Student: The target is the Tyr recombinase domain of Pseudomonas aeruginosa tyrosine recombinase XerC: KLPRTLDADRALQLLDGAVEDDFIARRDQALLELFYSSGLRLSELVGLDLEWLDLKEGLVRVRGKGNKVRELPVGKAARQALEAWLPLRAQAAPEDGAVFIGRGGKRLTPRAIQLRVRQAGVRELGQHLHPHMLRHSFASHLLESSGDLRAVQELLGHADIATTQIYTHLDFQHLASVYD

The starting design is a 68-residue minibinder: SERRRRLKEEILREYERLYEEAARRAERLIEELDLDDPEDADREYRIRDRLYDEADDATVEEIRRREQ

Backbone model:
Amino acid sequence: KLPRTLDADRALQLLDGAVEDDFIARRDQALLELFYSSGLRLSELVGLDLEWLDLKEGLVRVRGKGNKVRELPVGKAARQALEAWLPLRAQAAPEDGAVFIGRGGKRLTPRAIQLRVRQAGVRELGQHLHPHMLRHSFASHLLESSGDLRAVQELLGHADIATTQIYTHLDFQHLASVYD
Amino acid sequence: SERRRRLKEEILREYERLYEEAARRAERLIEELDLDDPEDADREYRIRDRLYDEADDATVEEIRRREQ
Repeated sequence: KLPRTLDADRALQLLDGAVEDDFIARRDQALLELFYSSGLRLSELVGLDLEWLDLKEGLVRVRGKGNKVRELPVGKAARQALEAWLPLRAQAAPEDGAVFIGRGGKRLTPRAIQLRVRQAGVRELGQHLHPHMLRHSFASHLLESSGDLRAVQELLGHADIATTQIYTHLDFQHLASVYD
Repeated sequence: SERRRRLKEEILREYERLYEEAARRAERLIEELDLDDPEDADREYRIRDRLYDEADDATVEEIRRREQ
């Protein structure tokens, strides 16, 4: 019986550990961390351009359901992973502003990202993983750690919110405390 | 407060239930697809996207209902 969900222990197992300093390893770590840190839908990660990413402020803007823009936090681990990835990205002569590209400089397709997530799940966890499991894990932790039901509504519902302050009060340290 | 804590736990339980049901439905619908076929791979993506989005929407509605 295969797991359908990803609990906090397994999410950290997926993301934990040393990452090889090569193009694919750094890219895949950054996309996994960003999925988990910000609860993005697959289509939102595919469409993410550098101009929508503000690592200095730890924020990412995404165009979601109904073409509405919303702003989401980028957690510390995800910022670090992106900082490790972006120099390698730049060396691949990107065709456009896509944050996540292949070696040829082209934006990754939804299928390509699904396959990378699936491979990471098999390799690190021995289970099939798809992007919605990471989003679900993030939303569950947000509910558990903060108790801020409005933040969860906004994450899940895409409530036509273009606000910079939804997540400023959220406590993401709950993930770290689960393992103590 | 204890009331807020219990409400949070009930919402989390419902979200887990809805997510699990969406996952089961998705698995049944993709069972006969050939994922080596690009068209079927795209169908899998659309099926999962739709069903999980429905679970998310249902969870939002449950939160709204309980906050009345």

What does the site look like?

Tutor: The binder's two helices cover a hydrophobic patch of target L143, L149 and L156, the target's histidines H130, H132 and H136, and its basic residues R41, K65, R111 and R135. All structures and binding outcomes here come from computation, not measurement.

Student: With the starting design as the baseline, could the binder mutations K8Y and V60Y weaken the interaction?

Tutor: Yes, they are predicted to weaken it. On helix 1, Y8 gains hydrogen bonds to the target backbone from S146 to D148. On helix 2, V60 lies against target Q153 and L156, whereas Y60 keeps only Q153. The ring may be too bulky there, though either mutation could be responsible.

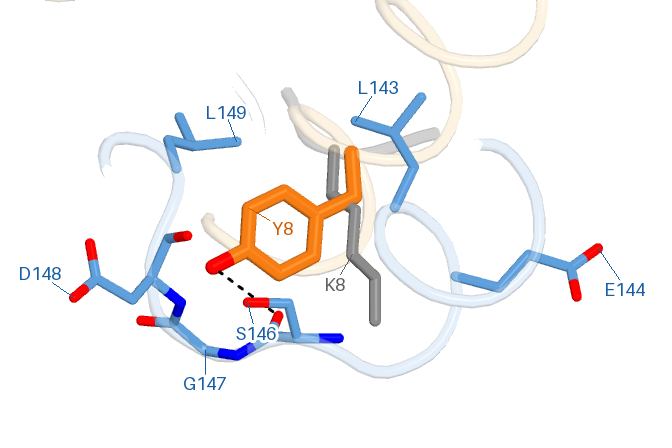
K8Y near target S146, G147 and L149, with the old side chain gray, the new one orange and target residues blue. Only one of the repeated predictions is pictured each time, with dashes for its possible hydrogen bonds; the discussion ignores those that don't recur across predictions.

Student: Is R4E with Y19H an upgrade?

Tutor: No, a predicted downgrade. Binder position 4 loses its hydrogen bond to the backbone of target G147. Y19 rests on target T5 and H136, while the smaller H19 only grazes H132 and H136, so thinner packing may contribute.

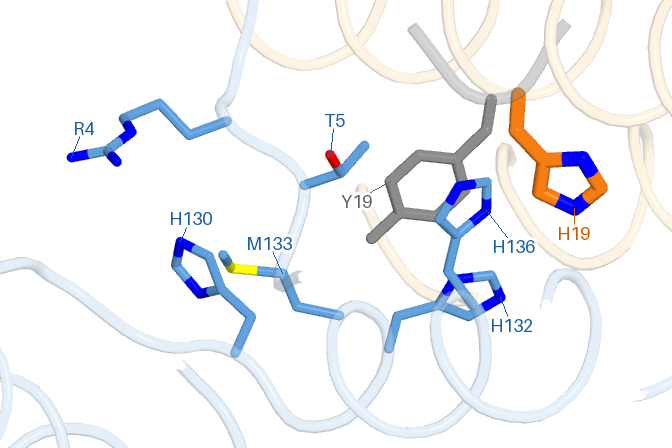
Y19H beside target T5, H132 and H136.

Student: Does binding survive R4L and Y45Q intact?

Tutor: Yes, intact in the prediction, and the baseline stays. Binder L4 also lacks the bond to target G147, suggesting that bond is dispensable. Q45 keeps target P110 and trades L42 and Q114 for S43, so tyrosine seems unnecessary there.

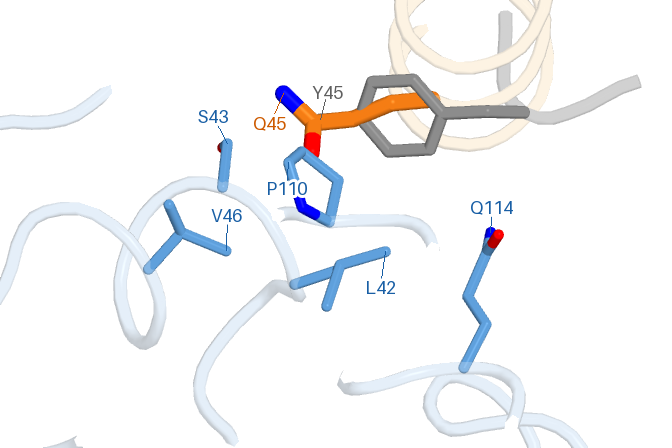
Y45Q among target L42, S43, P110 and Q114.

Student: After E20Q and Y45L, how well does this binder bind?

Tutor: Probably better than before, by the predictions, and this mutant becomes the baseline. L45 sits against target P110, R111 and Q114, leaving L42. Q20 gives up a salt bridge to target R4, but binder R24 also escapes that arginine's like charge. Leucine's fit or the reduced repulsion could explain the gain.

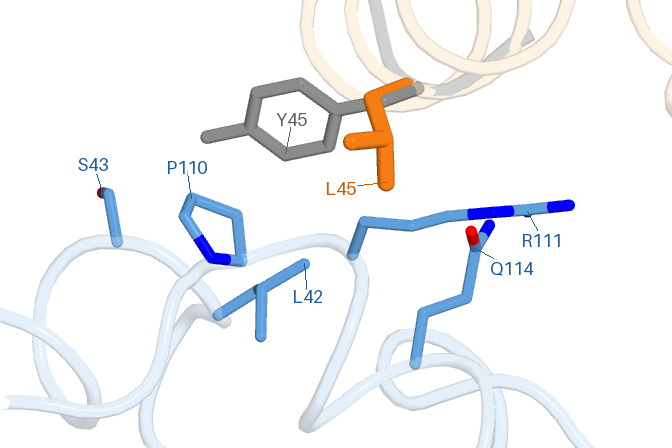
Y45L beside target P110, R111 and Q114.

Student: What is the expected binding outcome of Y19F with E67M?

Tutor: Probably unchanged binding, so neither is kept. In this baseline Y19 touches only target H136, while F19 adds T5, H132 and M133. M67 meets target L149 just as glutamate does. Binder E44 and D57 each lose a salt bridge, perhaps offsetting the extra packing.

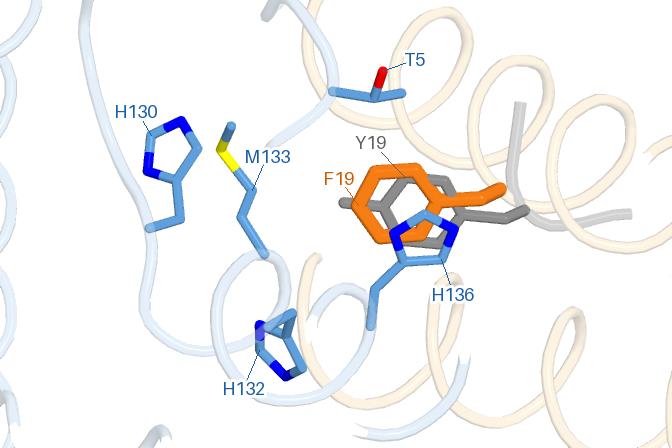
Y19F among target T5, H132, M133 and H136.

Student: Could I11V and D57Y weaken the interaction?

Tutor: Unlikely; it is predicted to stay similar, and the baseline holds. Binder position 11 shifts from target L143 to L149, and position 57 exchanges a salt bridge with target K65 for contact with H158. Both look like even trades.

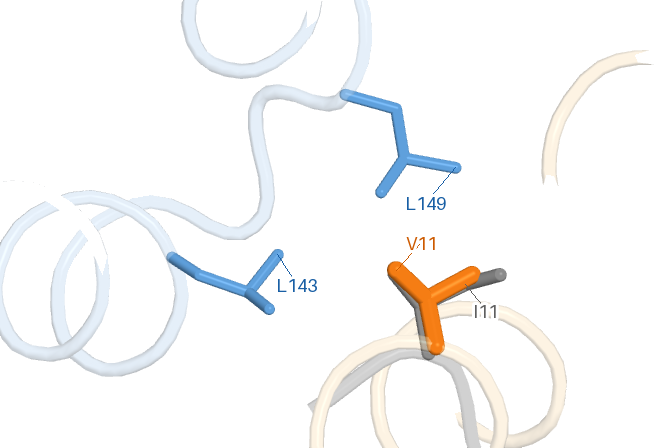
I11V beside target L143 and L149.

Student: Is D49N with V60F an upgrade?

Tutor: No, it is modelled as a downgrade. Binder position 49 has no stable contact either way. F60 keeps target Q153 and L156 and adds H158, but binder K8 leaves target L143 and E144, and binder E44 loses its bridge to target R111. As with tyrosine, a ring at 60 may disturb how the binder sits.

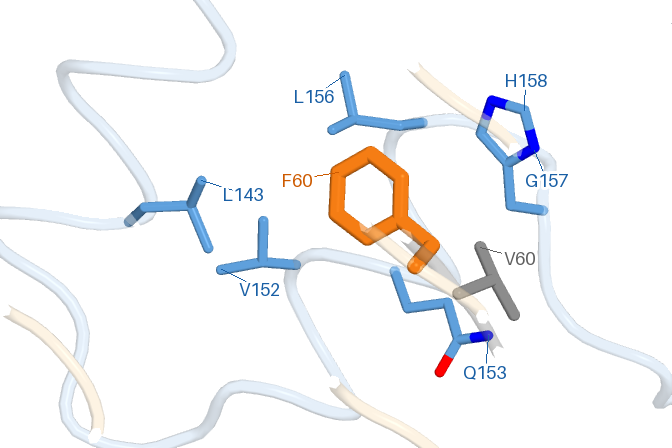
V60F near target Q153, L156 and H158.

Student: Does binding survive Y19F and A23Q intact?

Tutor: Yes, and it is predicted to improve slightly, making this the baseline. F19 again spreads from target H136 to T5, H132 and M133. A23 hardly reaches target L2, whereas Q23 rests on it and hydrogen-bonds to the backbone of P3. The earlier neutral Y19F mutant hints that Q23 matters, but neither mutation appears alone.

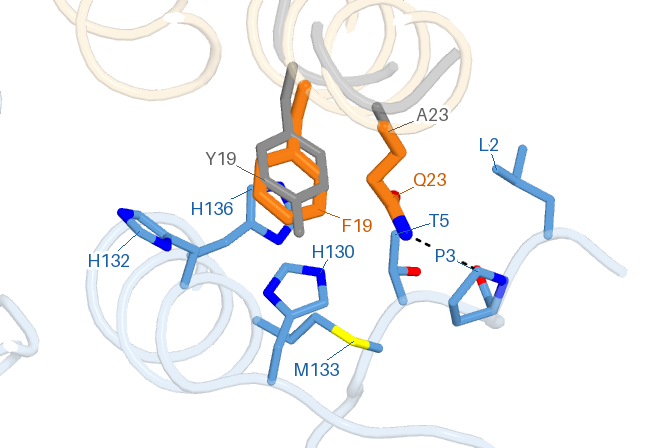
Y19F and A23Q with target L2, P3, T5, H132, M133 and H136.

Student: After D49Q and D53T, how well does it bind?

Tutor: The prediction is less well than before. In this baseline, D49 hydrogen-bonds to target H132 and D53 forms a salt bridge with target R41. Both interactions vanish, which suggests that removing two acids suits this basic surface poorly.

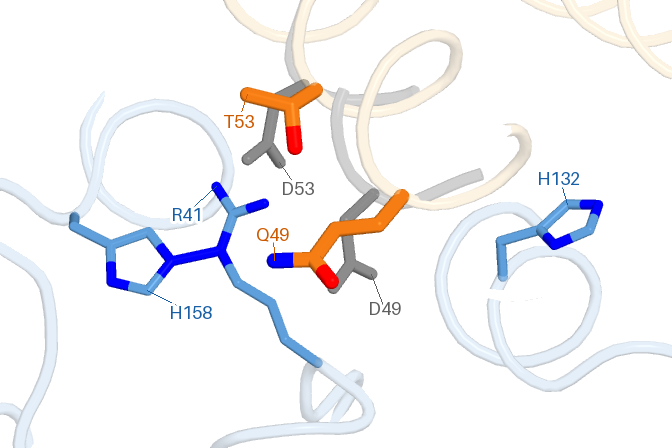
D49Q and D53T near target R41, H132 and H158.

Student: What is the expected outcome of Y52T?

Tutor: Probably slightly diminished binding, in the model. Both side chains touch target H132, but threonine presumably offers it less surface than an aromatic ring. Binder Q23 also loses its hold on target L2 and P3.

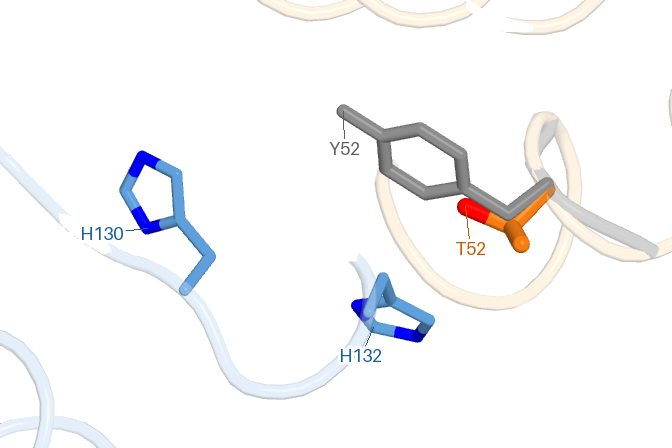
Y52T beside target H130 and H132.

Student: Could Y52N and I63Y weaken the interaction?

Tutor: Yes, weakening is predicted. N52 still meets target H132, again without a ring. Y63 keeps target L149 but swaps Q153 for R150, bonding to its backbone. Given Y52T, position 52 may account for part of the cost.

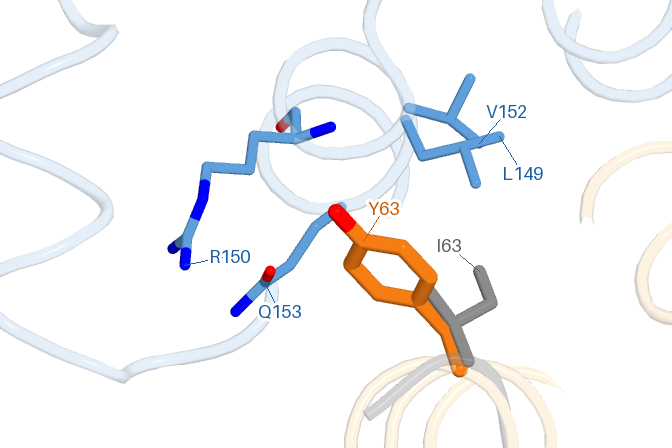
I63Y among target L149, R150, V152 and Q153.

Student: Is I11F with F19Y an upgrade?

Tutor: No, a computed downgrade. F11 adds target L149 to L143, but restoring tyrosine at 19 forfeits target T5 and M133. The hydroxyl may fit that spot less well, or F11 may crowd its neighbors.

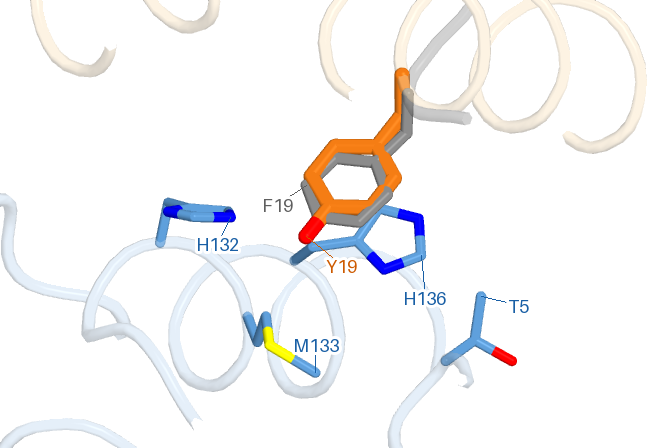
F19Y among target T5, H132, M133 and H136.

Student: Does binding survive D57Q intact?

Tutor: Yes, with a slight predicted improvement, and this mutant becomes the baseline. D57 by now only brushes target K65 and H158. Q57 lies against target H158 and hydrogen-bonds to it and to the backbone of L156. Its longer reach and ability to donate hydrogen bonds seem to outweigh the lost bridge between binder D53 and target R41.

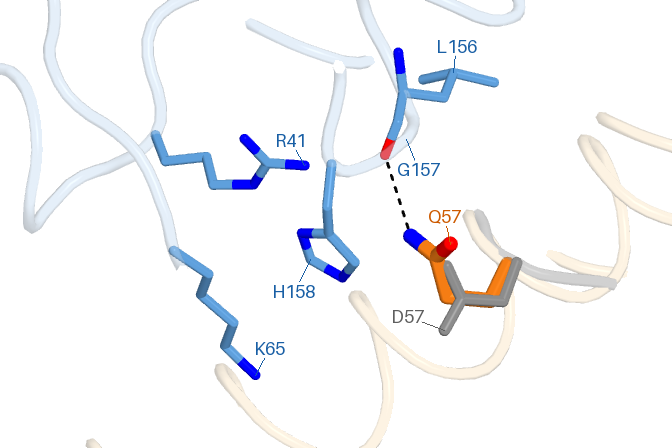
D57Q near target K65, L156 and H158.

Student: After K8T and Y15K, how well does it bind?

Tutor: About as well as before, the model suggests, so the baseline stays. T8 retains target L143 but drops E144 and G147. K15 keeps tyrosine's contacts with target H136 and A139 and loses L156, while new hydrogen bonds to H136 and S140 may compensate.

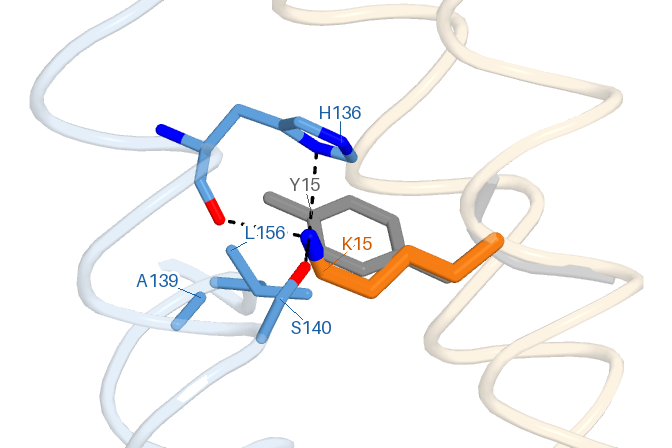
Y15K among target H136, A139, S140 and L156.

Student: What is the expected outcome of Y15H with R24F?

Tutor: Diminished binding is expected. H15 stays on target H136, adding a hydrogen bond, and exchanges A139 and L156 for S140 and L143. F24 touches target L2, as arginine does. Binder L7 and K8 lose packing nearby, so helix 1 may sit less well, but the contacts don't single out either mutation.

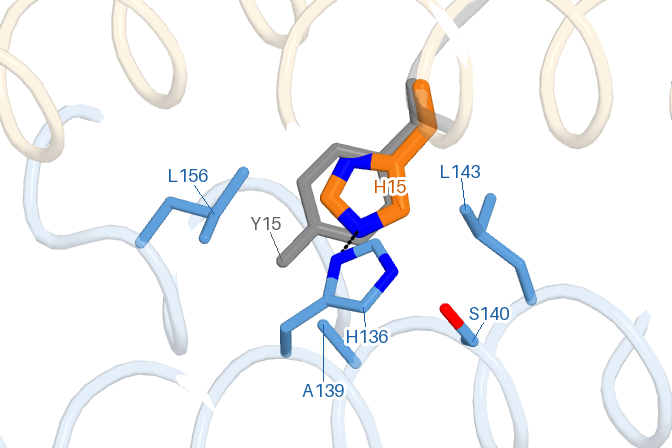
Y15H among target H136, A139, S140, L143 and L156.

Student: Could A41S weaken the interaction?

Tutor: Yes, the prediction is that it does. Binder A41 rests against target R111, and serine turns that contact into a hydrogen bond. Stripping water from the hydroxyl may cost more than the bond repays. Far away, binder K8 also loses target L143 and E144.

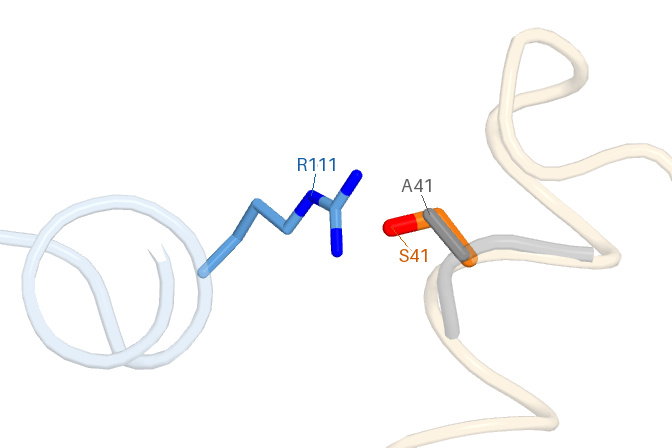
A41S beside target R111.

Student: Is E27R with I63L an upgrade?

Tutor: No, a large predicted downgrade. R27 keeps target L2 but brings a positive charge close to target K1. L63 holds target L149 and Q153 but loses V152. Repulsion and a poorer hydrophobic fit could both contribute.

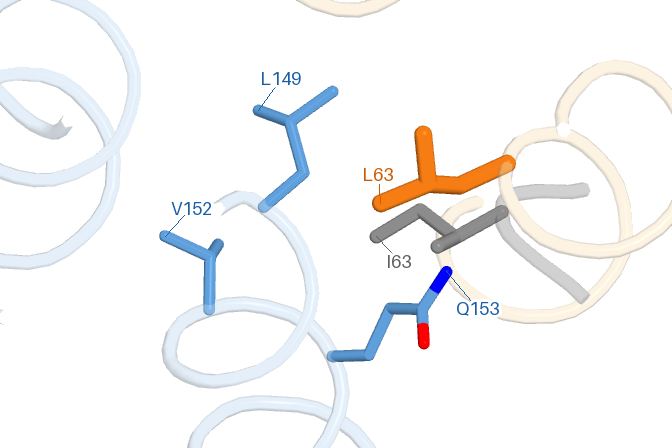
I63L beside target L149, V152 and Q153.

Student: Does binding survive R48T and Q57N intact?

Tutor: No, it is predicted to weaken sharply. R48 lies against target H130 and hydrogen-bonds to it, while T48 scarcely reaches it. N57, one carbon shorter than glutamine, loses the bonds to target L156 and H158. Both replacements seem too short, though their costs can't be separated.

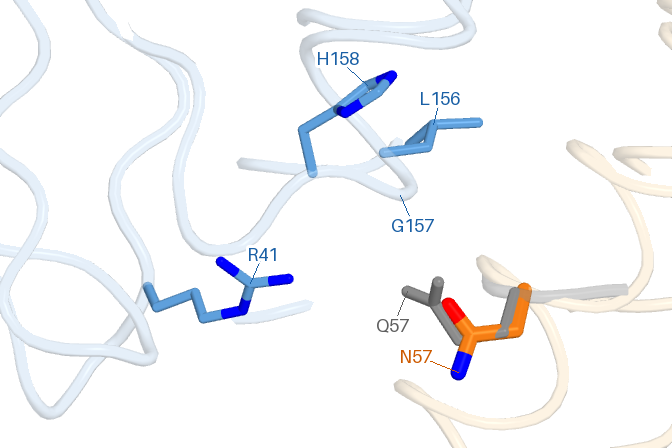
Q57N near target L156, G157 and H158.

Student: Which design comes out best overall?

Tutor: The one carrying Y19F, E20Q, A23Q, Y45L and D57Q. Its modelled interface is confident, and it is predicted to bind far better than the start.

Its sequence is: SERRRRLKEEILREYERLFQEAQRRAERLIEELDLDDPEDADRELRIRDRLYDEADQATVEEIRRREQ

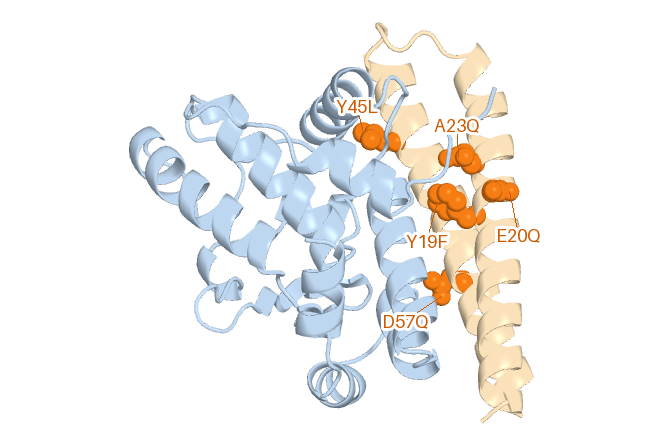
The whole final complex, with the target pale blue, the binder pale orange and side chains that differ from the start as orange spheres.

Student: So what does this target want from a binder?

Tutor: The predictions favor a hydrophobic face of moderate bulk. Binder L7, I11, L12, V60 and I63 cover target L143, L149, V152 and L156, while binder Y15, F19 and Y52 meet the region around target H132 and H136. Lysine appears tolerable at 15, at least alongside K8T. Nonpolar binder A41 and L45 suit the surface around target R111.

They also favor polar side chains long enough to reach their partners: binder Q23 to the backbone of target P3, R48 to target H130, and Q57 to target L156 and H158. The binder's acids E44 and D56 pair with target R111, R118 and R135.

Single mutations argue against serine at 41 and, mildly, threonine at 52. Paired mutations argue, less certainly, against rings at 11, 60 or 63, leucine at 63, positive charge at 27, shortening 48 and 57, and removing the acids at 49 and 53 together. An added hydrogen bond does not by itself mean better predicted binding.